# A helical minibinder against a DUF6894 protein

A phenylalanine sits just beyond a run of acidic residues on the target, a DUF6894 domain-containing protein from Methylobacteriaceae. It marks where a charged loop meets a hydrophobic patch formed by strands and a helix. All structures and outcomes below are computed predictions, with no binding experiment behind them.

Target sequence: MPLYFFDLHDGTNFVKDEEGFDLEGPDAVRERLARIMTKVMRGVTPSADRQDFFAIARDEQGRVLFRAHLSLDMEAVESA

Starting binder, 72 residues: QRRRREEDRLFEEFLELARSLERNGERAAARRVRRLHRRYPDSADRAMQRLYDRYPDDPDVRTLFYLFIIFV

Co-folded model of the target and the binder:
Amino acid sequence: MPLYFFDLHDGTNFVKDEEGFDLEGPDAVRERLARIMTKVMRGVTPSADRQDFFAIARDEQGRVLFRAHLSLDMEAVESA
Amino acid sequence: QRRRREEDRLFEEFLELARSLERNGERAAARRVRRLHRRYPDSADRAMQRLYDRYPDDPDVRTLFYLFIIFV
């Protein structure tokens, strides 16, 4: 049973997946990791000009298959 | 109307779950949020978002929100 685990952090809060997901291979793992990143960015209200999220997908042996980083940088633009 | 009462109830359940995270652990919380979302998918989504929007700097609420993102 191929189990994969997804950990997510924002630099101050860490969530380690200790349950796991039964997925059919690296393509499904990559797809789920991408969905996690987009969902968290959509749901979080940026409190500063820069917001960063980091996640990993691991196998049962703790090997990291994928790392993901998503950031939002916002800058006020002064008008003439 | 009935969805709003359902959402309010789920908001209170998620808040209590966040406040009890250290006591009950993240695995139990993850299983509970999955169960509640399975039964009330739309209300759970809105309640969780509302909880995060209300307490975005609370570490327990942030942890519960990330558990929801991962497992739901």
């Amino acid at each position: 049973m191929p189990l994969y685990f997804f950990d997510l952090h924002d630099g101050t809060n860490f969530v380690k997946d200790e349950e796991g997901f039964d997925l059919e291979g690296p393509d499904a793992v990559r797809e789920r990791l991408a969905r996690i990143m987009t969902k968290v960015m959509r749901g979080v209200t940026p409190s500063a000009d820069r917001q960063d999220f980091f996640a990993i997908a691991r196998d049962e042996q703790g090997r990291v298959l994928f790392r993901a980083h998503l950031s939002l940088d916002m800058e006020a633009v002064e008008s003439a | 109307q009935r969805r709003r009462r359902e959402e309010d109830r789920l908001f209170e359940e998620f808040l209590e779950l966040a406040r009890s995270l250290e006591r009950n652990g993240e695995r139990a919380a993850a299983r509970r949020v999955r169960r509640l979302h399975r039964r009330y998918p739309d209300s759970a989504d809105r309640a969780m978002q509302r909880l995060y929007d209300r307490y975005p700097d609370d570490p327990d609420v942030r942890t519960l929100f990330y558990l929801f993102i991962i497992f739901v």

The binder lays its fourth helix across the patch, with Tyr66, Ile69 and Ile70 against nonpolar side chains and Phe71 beside that phenylalanine, target Phe21. From helix 2, binder Arg27 and Arg31 pair with target Glu19, while helix 3 approaches target Gly43. Every mutation is in the binder, and each design is compared with the parent sequence, meaning the best one so far.

## The rim and the acidic loop

Introducing F65M into the binder is predicted to maintain its affinity for the target. Phenylalanine and methionine both rest on target Gly43 from helix 4, suggesting that this contact needs no ring, although binder Tyr66 loses touch with target Val40. Phe65 stays.

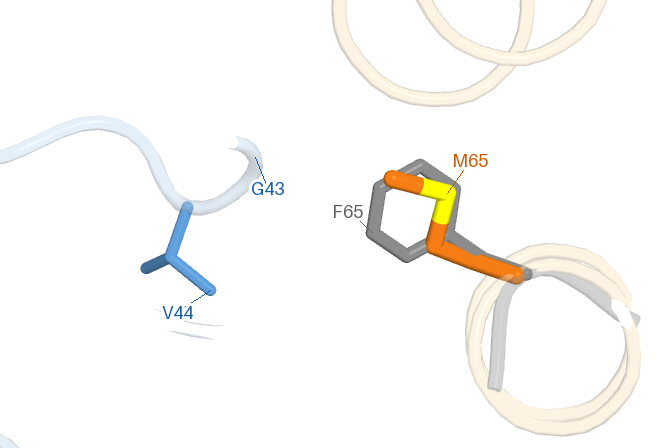
F65M beside target Gly43 and Val44, with the old side chain gray, the new one orange and target residues blue. Each close-up shows one of several predicted models, with close polar atoms joined by dashes; the text follows the consensus of the predictions, so the two can differ.

With E26M and P59L, modelled binding comes out about equal to that of the parent sequence. In helix 2, Met26 settles against target Val15, which glutamate only grazes. In helix 4, Leu59 lacks proline's backbone hydrogen bond to target Asn13, and binder Arg62 also releases that residue. Gain and loss may cancel, and neither mutation is kept.

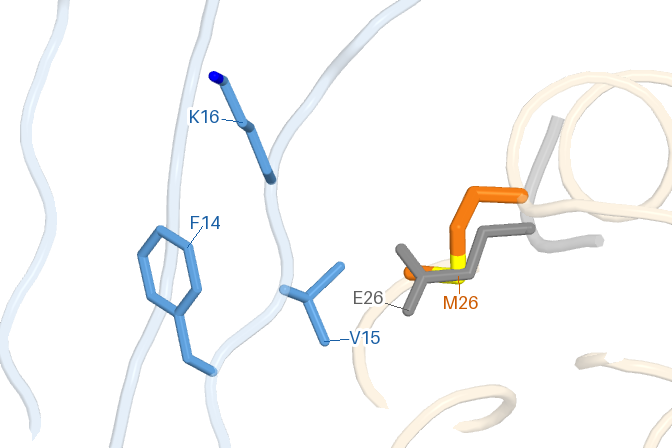
E26M near target Phe14, Val15 and Lys16.

The prediction for F71P is a setback. Binder Phe71 covers target Asp17, Glu19 and Phe21, whereas proline reaches only Phe21. Proline also lacks a backbone NH and may distort the end of helix 4, which would fit the packing lost by binder Tyr66 and Ile69. The mutation is dropped.

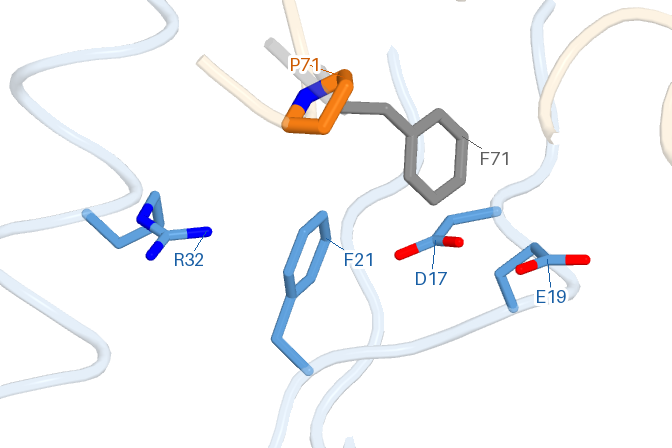
F71P with target Asp17, Glu19, Phe21 and Arg32.

Relative to the parent sequence, E26K seems to leave predicted complex formation unaffected. Either side chain merely brushes the target strand around Phe14, probably too lightly for charge to matter. Binder Pro59 and Thr63 lose hydrogen bonds to target Asn13 at no evident cost. Glu26 remains.

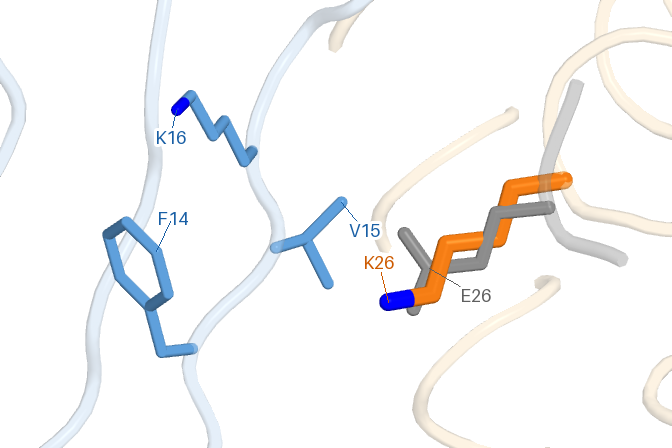
E26K alongside target Phe14, Val15 and Lys16.

Engineered into the parent sequence, F71K preserves computed binding. Lysine exchanges the ring's packing for salt bridges to target Asp17 and Glu19, while the arginines of helix 2 rearrange along the same loop. Charge pairing plausibly compensates for the lost nonpolar contact, but the mutation is not adopted.

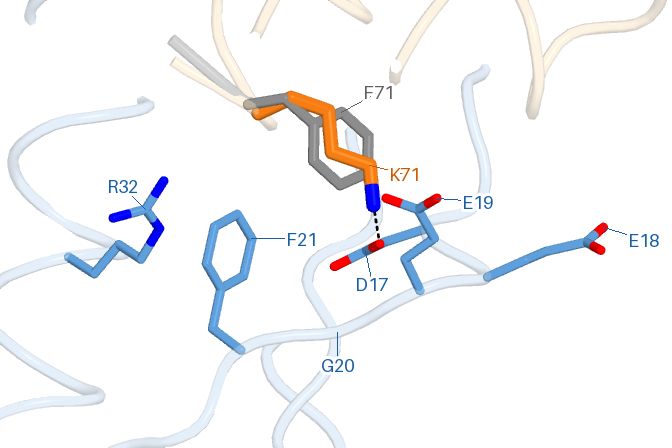
F71K with target Asp17 through Phe21 and Arg32.

## The hydrophobic patch and its borders

As far as predicted binding goes, Q49E with I70E is severely detrimental. In the parent sequence, Gln49 of helix 3 hydrogen-bonds to the backbone of target Gly43, and Ile70 nestles against target Leu8, Val15 and Phe21. The new design cannot be placed reliably on the target. Burying a carboxylate at position 70 is a likely penalty, though the two mutations are not separated. Both are discarded.

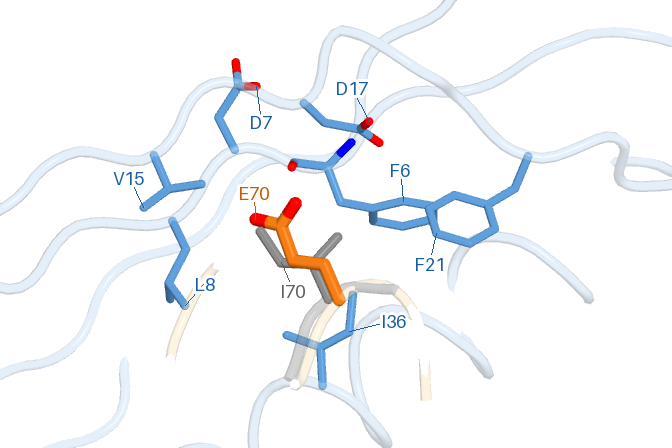
I70E among target residues including Leu8, Val15, Phe21 and Ile36.

Introducing Y52F leaves the expected affinity about where it is. Either ring on helix 3 leans on target Val44, so the hydroxyl appears dispensable in this arrangement. Tyr52 is retained.

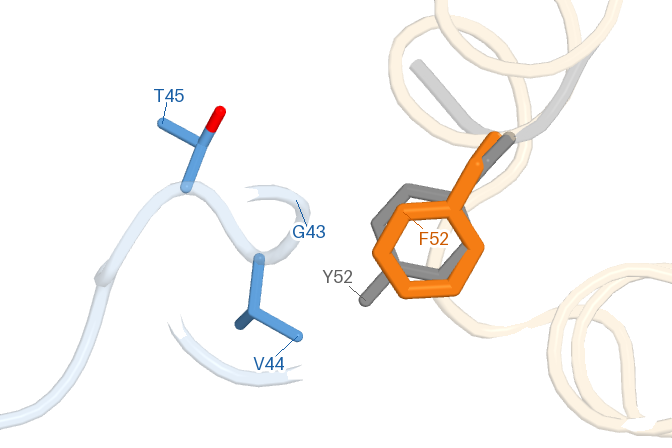
Y52F next to target Gly43, Val44 and Thr45.

With T63S, computed binding roughly matches that of the parent sequence. Serine keeps threonine's hydrogen bond from helix 4 to target Asn13, which suggests that the missing methyl group contributes little. Thr63 stays.

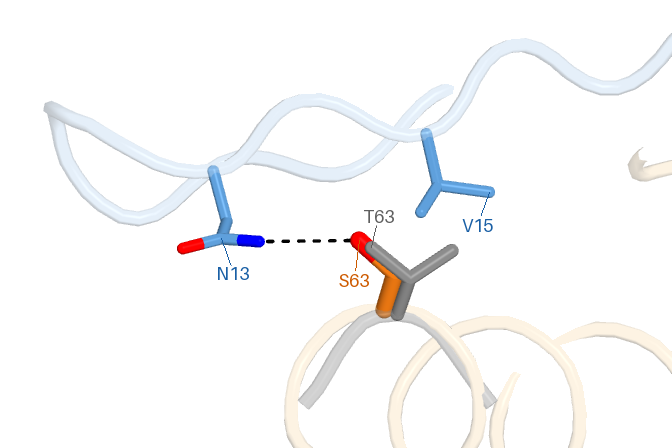
T63S facing target Asn13 and Val15.

For I70F, the modelled result is a step backward. Isoleucine fits against target Leu8, Val15 and Phe21, but phenylalanine yields no dependable binding geometry, leaving no new contacts to interpret. The ring may be too large or the wrong shape despite being hydrophobic. Ile70 is kept.

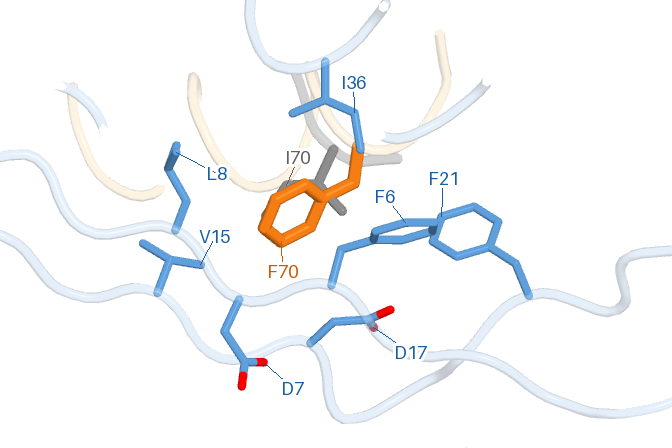
I70F with target residues including Phe6, Leu8, Val15 and Phe21.

Relative to the parent sequence, T63L with F71I is predicted to disfavor complex formation. Leu63 gives up the hydrogen bond to target Asn13 and scarcely reaches target Val15. Ile71 makes a backbone hydrogen bond to target Arg32 but loses the ring's packing, and binder Glu26 ends up near the like-charged target Glu18. Either mutation could be responsible, and neither is carried forward.

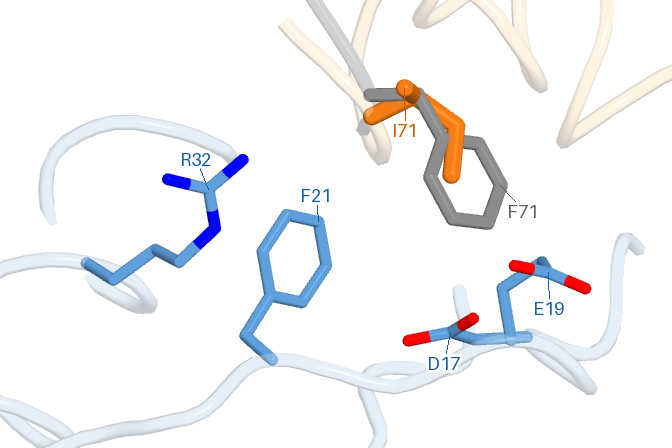
F71I near target Asp17, Glu19, Phe21 and Arg32.

Engineered into the parent sequence, I69A tightens predicted binding. Isoleucine presses on Ile36, Lys39 and Val40 of the target helix, which alanine only skims. Meanwhile, binder Gln49 and Tyr52 find new hydrogen bonds to the backbones of target Arg42 and Gly43, respectively. Removing bulk may let the binder seat itself more comfortably. This design becomes the parent sequence.

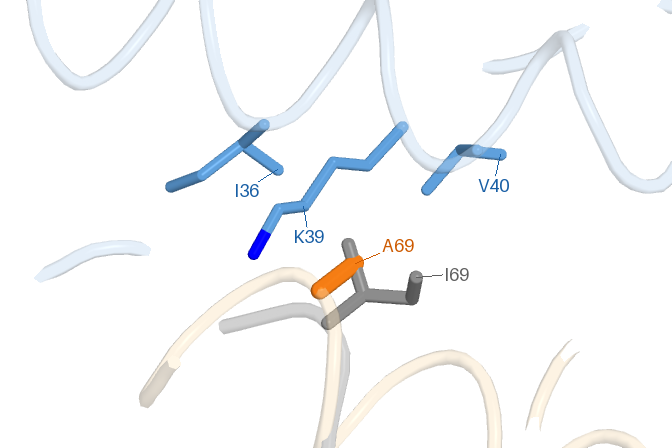
I69A opposite target Ile36, Lys39 and Val40.

For modelled binding, P56L with Y66S is strongly detrimental. Binder Pro56, in the loop before helix 4, touches target Thr45. Binder Tyr66 lies against target Leu8, Val15, Val40 and Phe53 and hydrogen-bonds to target Asp10. With both replaced, no trustworthy complex emerges. Serine probably cannot fill the ring's space, but a changed loop could also contribute. Both mutations are rejected.

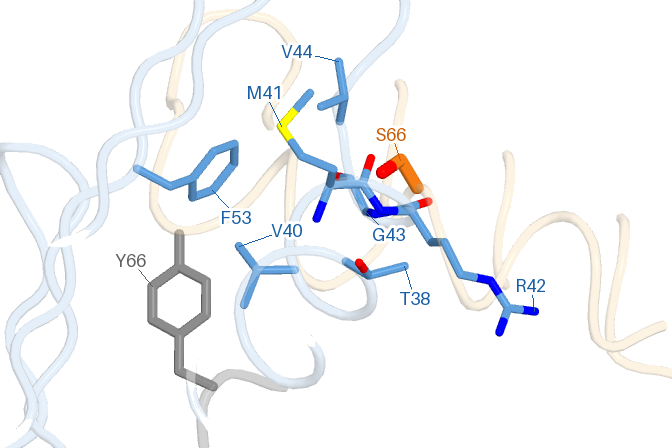
Y66S laid onto the earlier design's pose, with target residues including Val40, Gly43 and Phe53.

## Along helix 4 and the neighboring loops

Introducing D53R and F71Y raises the binder's predicted affinity. Binder position 53, in helix 3, makes no lasting target contact as aspartate or arginine. Tyr71 retains the ring's packing on target Asp17, Glu19 and Phe21 and adds a hydrogen bond to Asp17. That bond is an attractive explanation, although a longer-range charge effect from Arg53 cannot be excluded. Both mutations join the parent sequence.

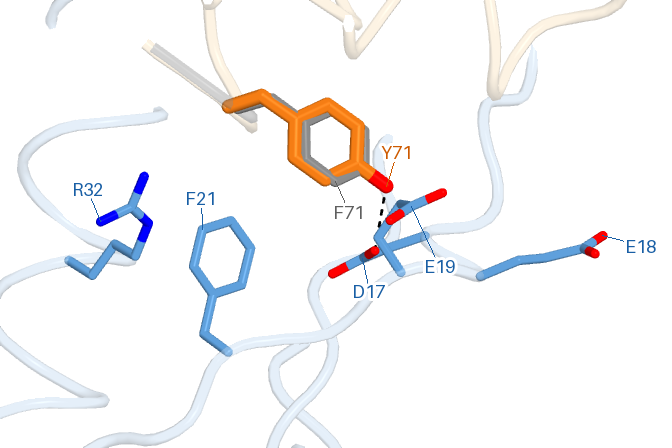
F71Y with target Asp17, Glu18, Glu19, Phe21 and Arg32.

With A69I, computed binding comes out weaker than for the parent sequence. Here alanine rests on target Lys39, while the restored isoleucine also engages target Ile36 and Val40, and binder Phe65 loses its contact with Val40. More packing at one position may therefore come at a neighbor's expense. Ala69 stays.

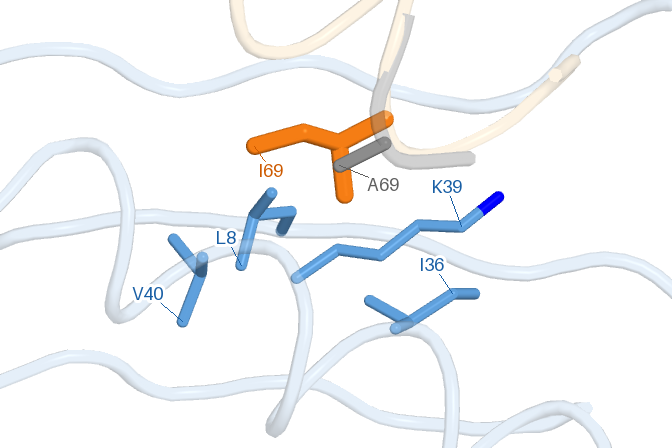
A69I beside target Leu8, Ile36, Lys39 and Val40.

The prediction for R27H is a neutral change. On helix 2, histidine replaces arginine's salt bridge to target Glu19 with a hydrogen bond and packing. Binder Arg34 takes over from Arg31 in pairing with that glutamate, so these arginines appear partly interchangeable. Arg27 is retained.

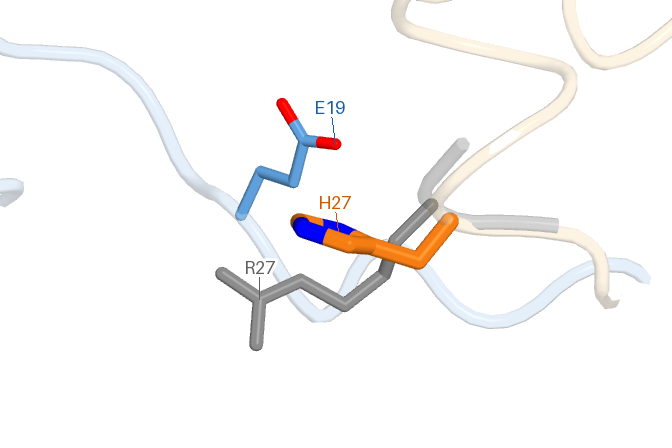
R27H next to target Glu19.

Relative to the parent sequence, T63I seems to favor complex formation in the model. Threonine's hydrogen bond to target Asn13 gives way to packing on target Asn13 and Val15. This extension of the nonpolar interface apparently outweighs contacts lost by binder Pro59, Tyr66 and Ile70. Isoleucine's branching may suit the spot better than leucine's, although the leucine design also differs elsewhere. Ile63 enters the parent sequence.

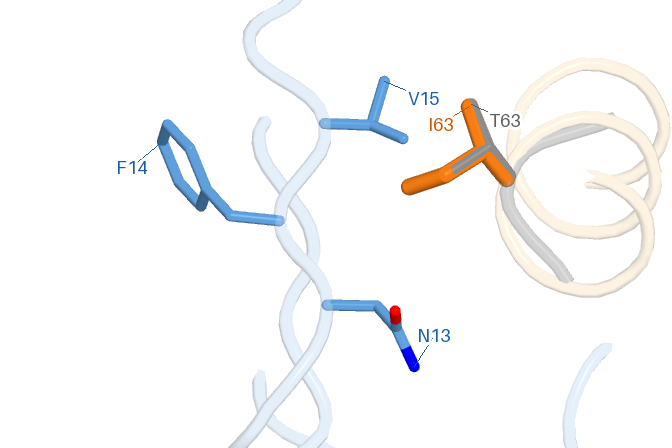
T63I alongside target Asn13, Phe14 and Val15.

Engineered into the parent sequence, I70R loosens predicted binding. Arginine keeps isoleucine's contacts with target Phe21 and Ile36, loses Val15, reaches Phe6 and Leu8, and forms a salt bridge with Asp17. Binder Arg27 and Arg31 release target Glu19 as other salt bridges form. The cost of placing a charge among nonpolar groups probably exceeds these gains, and Ile70 remains.

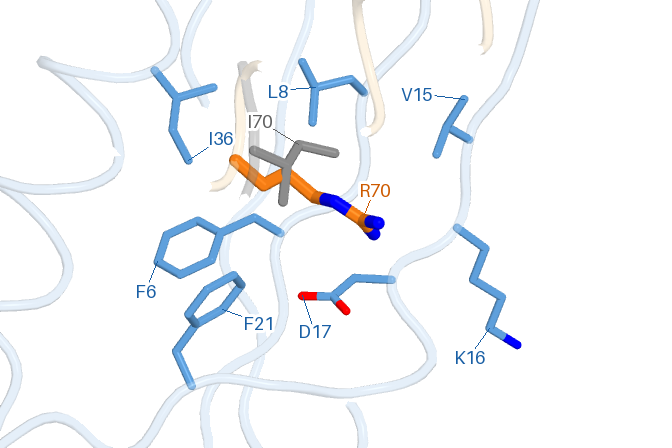
I70R among target residues including Phe6, Leu8, Asp17, Phe21 and Ile36.

## What the target surface asks of a binder

The best design carries D53R, T63I, I69A and F71Y. It is predicted to bind far better than the starting binder, with a confidently modelled interface.

Final sequence: QRRRREEDRLFEEFLELARSLERNGERAAARRVRRLHRRYPDSADRAMQRLYRRYPDDPDVRILFYLFAIYV

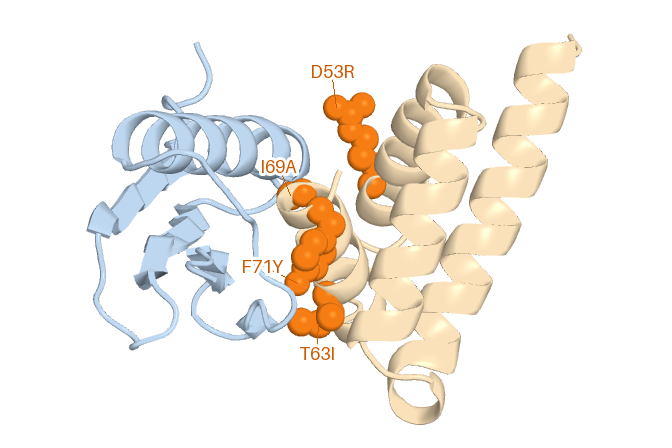
The whole final complex, with the target pale blue, the binder pale orange and side chains that differ from the start as orange spheres.

The predictions favor an interface carried by helix 4. Binder Tyr66 spans the hydrophobic patch and bonds to target Asp10, Ile70 fits against target Val15, Phe21 and Ile36, and Ile63 extends the packing toward target Asn13. Binder position 69 does better with alanine than isoleucine. At position 71, they favor a ring against target Phe21, with tyrosine also able to bond to target Asp17, while lysine does about as well as phenylalanine.

The rim looks more tolerant, accepting arginine or histidine at binder position 27, either ring tried at 52, and phenylalanine or methionine at 65. The predictions argue against charge or an aromatic ring at 70, extra bulk at 69 and proline at 71. Less certainly, because the evidence comes from paired mutations, they also discourage isoleucine at 71 and shrinking Tyr66.